Designing a minibinder against an HxlR-type regulator

The target is a putative HxlR-type transcriptional regulator from Erwinia billingiae.

Target sequence: MSSSTPQQLESSRVILEELTSKWTLLVLNELCHGPVRFNALRRAMPDITQKALTQTLRRLEANGFITRTVLTQSPVAVIYEISALGRSLEPHLQAILLWVEQNKGEIEAAKRNWVG

Starting binder sequence: GARRRFDEVAEEIIEAAQYILDNFDDPRERQRGIRRYDRLLAELYDLAQEIGEKLYEDIFEALLIGIDEIYDADSQEEVRQAHENAIEDIEELL

All structures here are computer models, and the effects on binding are predicted from them rather than measured.

1. What does Glu61Trp, in the binder's third helix, do to the starting design? Prediction: affinity stays about the same. Neither the acidic side chain nor the bulky aromatic one gives a reliably placed binder, so there are no contacts to compare. The starting design remains the current lead.

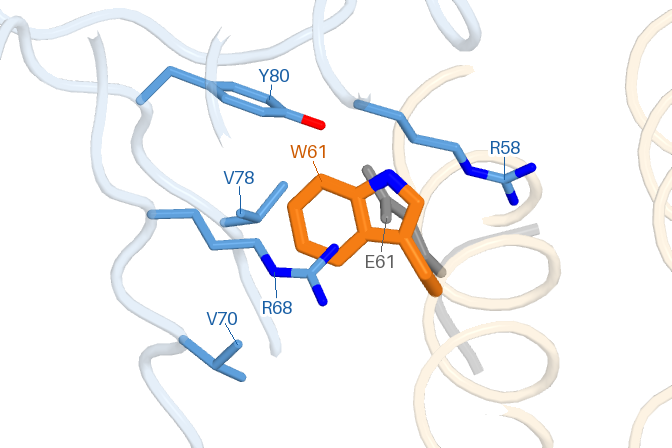
Glu61Trp, with the old side chain in gray, the new one in orange, and target residues including Arg68 and Val78 in blue. Here and below, any dashes link polar atoms that lie close in one sampled model; the text goes by what most predictions agree on, which may be fewer bonds.

2. How does Gln31Glu, in helix 2, fare? Prediction: there is no real change in affinity. The mutation turns a neutral amide into an acid of similar size, and the binder's position on the target stays uncertain. It is not kept.

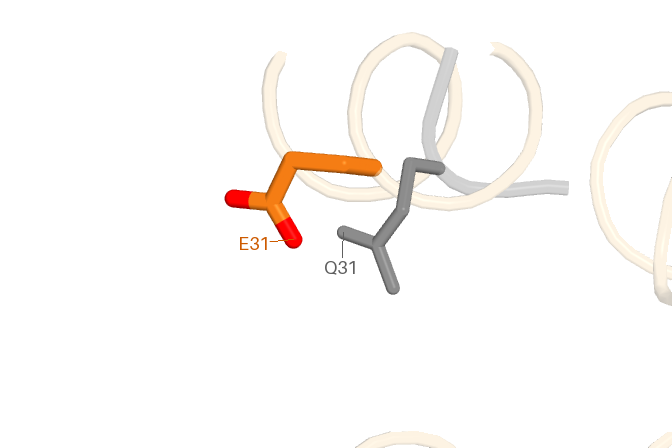
Gln31Glu, with no target residue near enough to be drawn.

3. What happens with Asp38Val/Glu92Met/Leu93Lys, spread over helices 2 and 4? Prediction: affinity falls. Two acids become hydrophobic and a leucine becomes charged. With no dependable binding mode before or after, contacts cannot explain the loss, and the current lead stands.

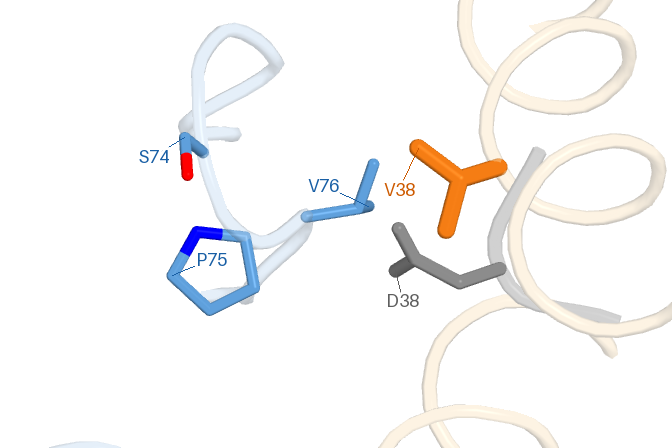
Asp38Val beside target residues Ser74, Pro75 and Val76.

4. What about Asp38Lys/Phe60His/Ala86Val, in helices 2, 3 and 4? Prediction: affinity drops below that of the current lead. This design reverses a charge, makes a ring more polar and enlarges a small side chain. The binder still finds no clear placement, so the cause is unresolved, and the mutations are set aside.

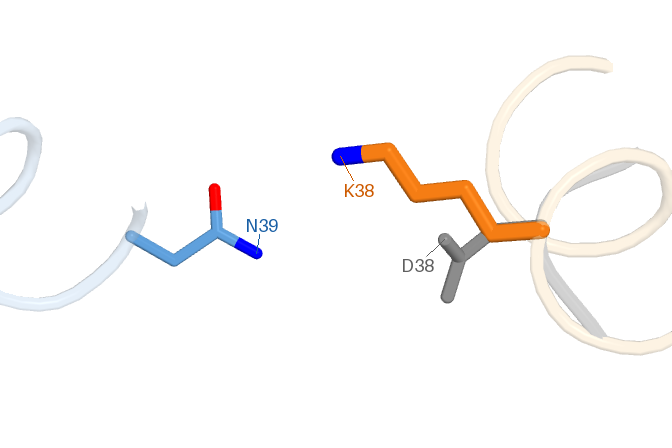
Asp38Lys near target Asn39, with the old binder laid onto the new pose.

5. How does the binder respond to Glu61Met in helix 3? Prediction: affinity rises. Where the glutamate version had no settled position, Met61 now rests against target Arg68 and Val78. A flexible, nonpolar chain plausibly suits both the valine and the hydrocarbon stem of the arginine. Tryptophan brought no gain here, so shape probably matters as well as hydrophobicity. This design becomes the current lead.

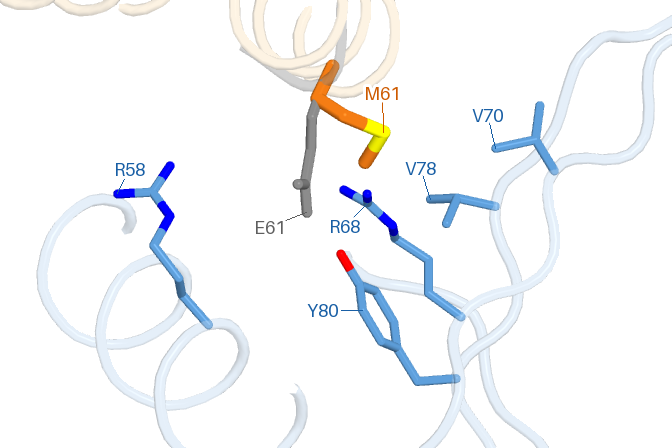
Glu61Met among target residues Arg58, Arg68, Val70, Val78 and Tyr80.

6. What comes of Ala42Gly/Asp68Glu/Glu69Lys, in helices 2 and 3? Prediction: affinity falls, and the current lead is unchanged. Binder Asp68 had a salt bridge to target Arg37 and hydrogen bonds with Asn39, whereas the longer glutamate only leans on Arg37. Binder Glu69 had paired with target Arg42; lysine hydrogen-bonds to target Gln50 but puts a positive charge beside that arginine. Gly42 loses a faint contact with target Thr72. The disturbed polar contacts look like the cause, though this design cannot separate the mutations.

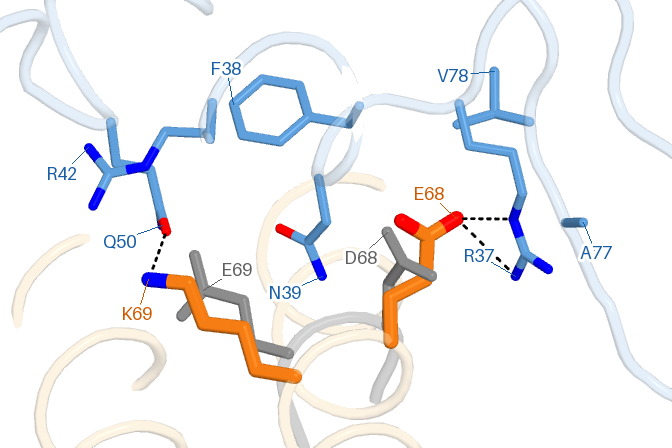
Asp68Glu/Glu69Lys with target residues including Arg37, Asn39, Arg42 and Gln50.

7. Where does Tyr45Arg/Asp58Tyr/Leu64Ile take the design? Prediction: affinity falls sharply. In the current lead, Tyr45 of helix 2 lies against target Val70 and Thr72. On helix 3, Leu64 covers target Val76, Ala77 and Val78, and Asp58 grazes target Arg58. The variant can no longer be placed with confidence and is dropped. A charge at 45 or a beta-branched residue at 64 may suit this largely nonpolar surface poorly, but neither is tested alone.

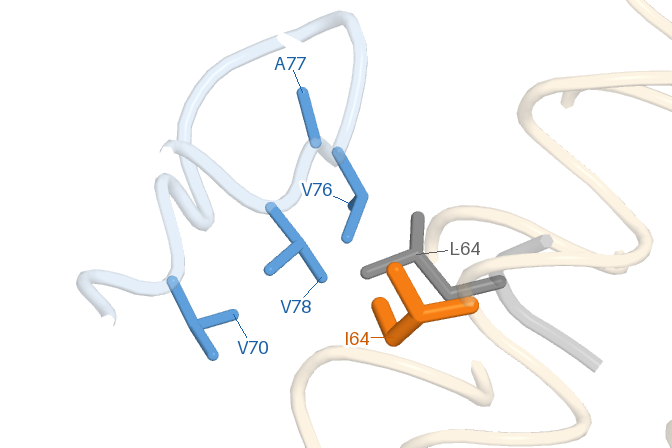
Leu64Ile beside target Val70, Val76, Ala77 and Val78.

8. Does Glu92Ser, in helix 4, make a difference? Prediction: affinity holds roughly level. Glu92 formed a salt bridge with target Lys51, while the short serine makes no lasting contact. The bridge from binder Asp68 to target Arg37 also disappears. The contacts do not explain why these losses cost so little, and the current lead keeps Glu92.

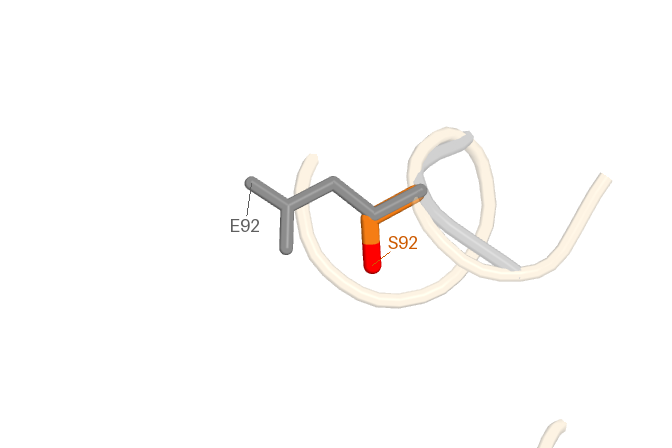
Glu92Ser, with the old binder laid onto the new pose and no target residue close enough to draw.

9. What does Ala42Gly do by itself in helix 2? Prediction: affinity is essentially unchanged. Alanine only brushes target Thr72 and Val76, and glycine still brushes Val76, so little interface is lost. This points to the mutations at 68 and 69, singly or together, as the likely trouble in design 6. Ala42 stays.

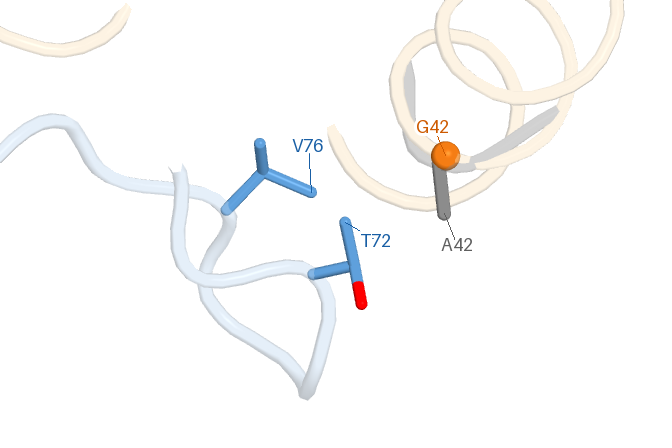
Ala42Gly next to target Thr72 and Val76.

10. How does Met61Lys play out in helix 3? Prediction: there is a large fall in affinity. Methionine sat against target Arg68 and Val78, and with lysine the binder loses its well-defined placement. Both side chains are long and flexible, so charge is the likely problem: lysine would bring a positive group next to an arginine and a nonpolar valine. Met61 is retained.

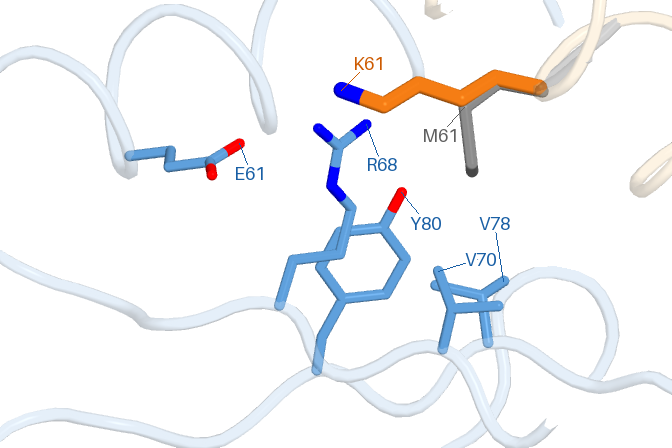
Met61Lys laid onto the earlier design's pose, with target residues including Arg68, Val70 and Val78.

11. What is the effect of Asp58Tyr/Leu64Tyr/Tyr71Val, all in helix 3? Prediction: affinity rises, making this the current lead. Binder Tyr58 lies against target Arg58, which the aspartate hardly reached. Tyr64 covers target Val76, Ala77 and Val78 as leucine did, while Val71 gives up the old tyrosine's contact with target Pro75. Elsewhere, binder Ala42 and Phe60 gain packing against target Thr72 and Val78 respectively, and binder Asp38 loses its packing against target Ser74. Binder Asp68 gains a hydrogen bond to target Asn39 as binder Asp72 loses one. The broad new rings may fit the surface better, but no single mutation can take the credit.

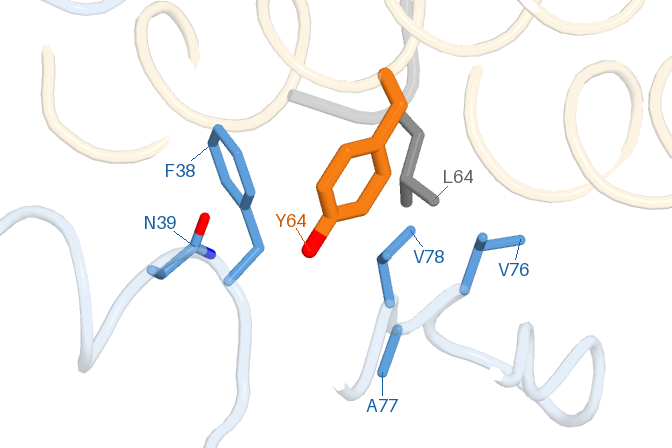
Leu64Tyr with target Phe38, Asn39, Val76, Ala77 and Val78.

12. What follows from Leu41Ile/Tyr45Ile/Phe60Trp, in helices 2 and 3? Prediction: affinity falls steeply, so none is kept. Ile41 meets target Val76 more fully than leucine did, and Ile45 keeps the tyrosine's partners, target Val70 and Thr72. Trp60 retains target Val70 and Val78 but loses Val76. Binder Ala42 also stops packing against target Thr72, while binder Asp89 gains a hydrogen bond to target Gln50. These modest shifts do not account for so large a loss, though the patch may be sensitive to side-chain shape.

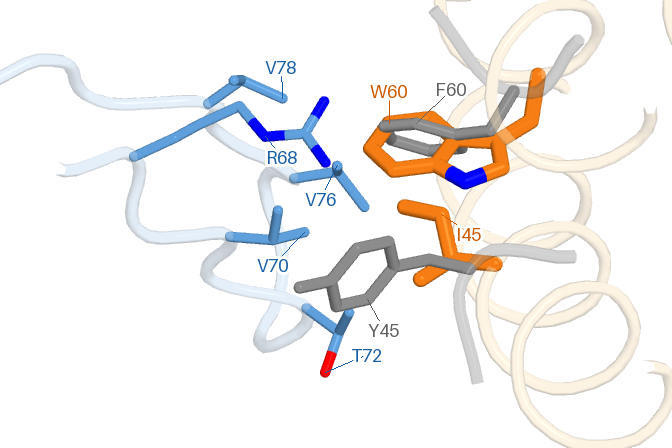
Tyr45Ile/Phe60Trp with target Arg68, Val70, Thr72, Val76 and Val78.

13. How does Glu69Ile, in helix 3, compare with the current lead? Prediction: affinity rises. In that lead, Glu69 touches and hydrogen-bonds to target Gln50. Isoleucine gives up the bond but nestles against target Asn39, Arg42 and Gln50. Neighbouring binder Asp68 trades a hydrogen bond to target Asn39 for bonds to the backbone of Phe38 and Asn39, and adds packing against Arg37; binder Ala42 loses its packing against target Thr72. Isoleucine probably fits the carbon portions of these polar side chains and may help seat Asp68. This design takes over as the current lead.

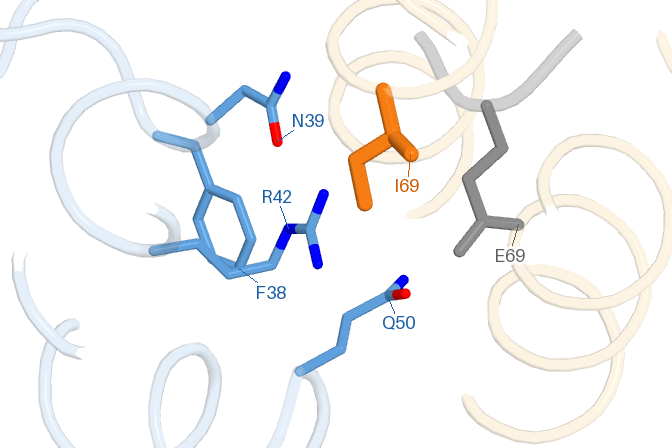
Glu69Ile among target Phe38, Asn39, Arg42 and Gln50.

14. What if Val71Tyr restores the original residue in helix 3? Prediction: affinity hardly moves. Valine had no stable partner, whereas tyrosine reaches target Pro75. Binder Asp72 gains a hydrogen bond to target Asn39, and binder Glu57 packs against target Arg68 but sits near the like charge of target Glu61. Binder Asp89 loses its salt bridge to target Arg58. The gains and losses may cancel, and Val71 stays.

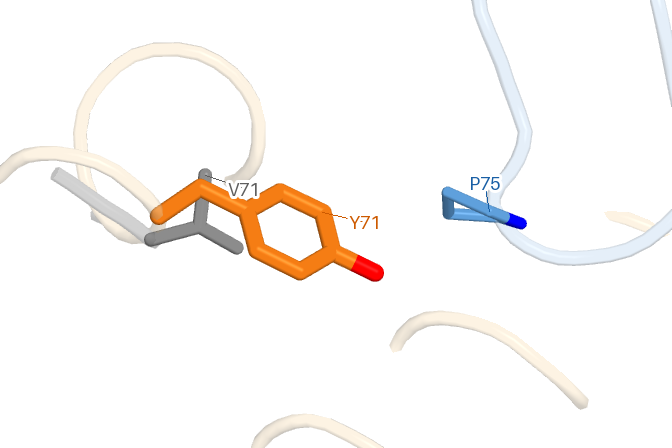
Val71Tyr beside target Pro75.

15. How does Asp38Met/Asp68Asn/Asn85His, across helices 2, 3 and 4, turn out? Prediction: affinity falls a long way. Met38 still touches target Pro75 but lacks the aspartate's hydrogen bonds to Ser74 and the Val76 backbone. Asn68 holds on to target Asn39 while losing the Arg37 salt bridge and the Phe38 backbone bond. His85 engages target Gln50 much as asparagine did. Binder Asp72 also moves its salt bridge from target Arg37 to Arg43, and binder Ile69 slips off target Asn39. The polar losses at binder positions 38 and 68 are plausible causes, and the current lead stands.

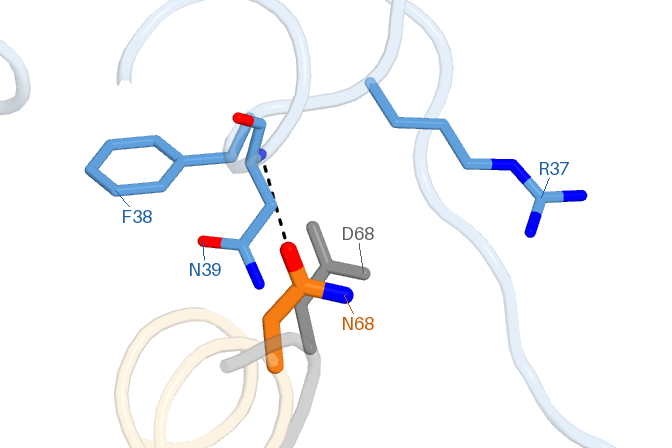
Asp68Asn with target Arg37, Phe38 and Asn39.

16. What does Asp68Asn do alone in helix 3? Prediction: affinity falls, and the aspartate is kept. Of its contacts with target Arg37, Phe38 and Asn39, only a hydrogen bond to the Asn39 backbone survives. Binder Asp72 loses its own bridge to Arg37 too. Since asparagine is nearly the same size, the negative charge appears to matter. The larger fall in design 15 suggests that one or both of its other mutations added to the cost.

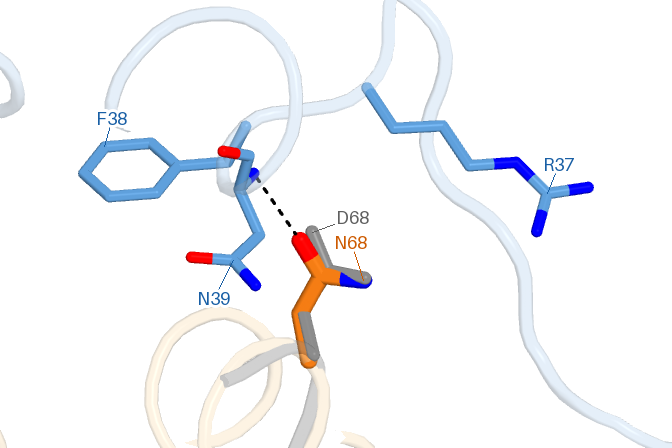
The single mutation Asp68Asn beside target Arg37, Phe38 and Asn39.

The best design overall is design 13, which carries Asp58Tyr/Glu61Met/Leu64Tyr/Glu69Ile/Tyr71Val. Its predicted affinity is far above that of the start, and its interface is modelled with confidence.

Final binder sequence: GARRRFDEVAEEIIEAAQYILDNFDDPRERQRGIRRYDRLLAELYDLAQEIGEKLYEYIFMALYIGIDIIVDADSQEEVRQAHENAIEDIEELL

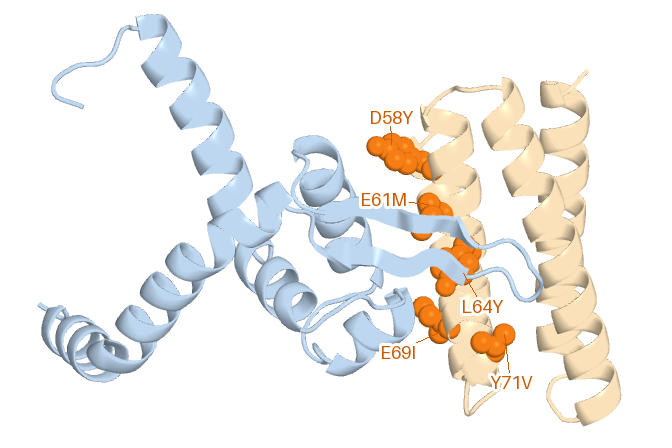
The whole final complex, with the target in pale blue, the binder in pale orange and the side chains that differ from the start as orange spheres.

What does this target want from a binder? The predictions favor nonpolar and aromatic side chains over target Val70 and Val76 to Val78, supplied by binder Leu41, Tyr45, Phe60, Met61 and Tyr64, the last also hydrogen-bonding to the Val78 backbone. The evidence is clearest at 61, where methionine outperforms glutamate, tryptophan and lysine. The tyrosines at 58 and 64 are supported only as part of a group.

Further along helix 3, the predictions favor a short acid at 68, facing target Arg37 and the backbone of Phe38 and Asn39, with a hydrophobic isoleucine at 69. Binder Ile65, never varied, rests against target Phe38, Gln50 and Thr54. Around this core, binder Asp38 and Asn85 supply hydrogen bonds, and binder Glu57, Asp72, Glu78, Asp89 and Glu92 pair with the target's basic residues.

Binder positions 42, 71 and 92 tolerate the single mutations tried. The predictions argue against lysine at 61 and against neutralizing Asp68. More tentatively, because these mutations came in groups, they also disfavor lengthening Asp68, placing a positive charge at 69, or replacing Asp38, Tyr45 or Phe60.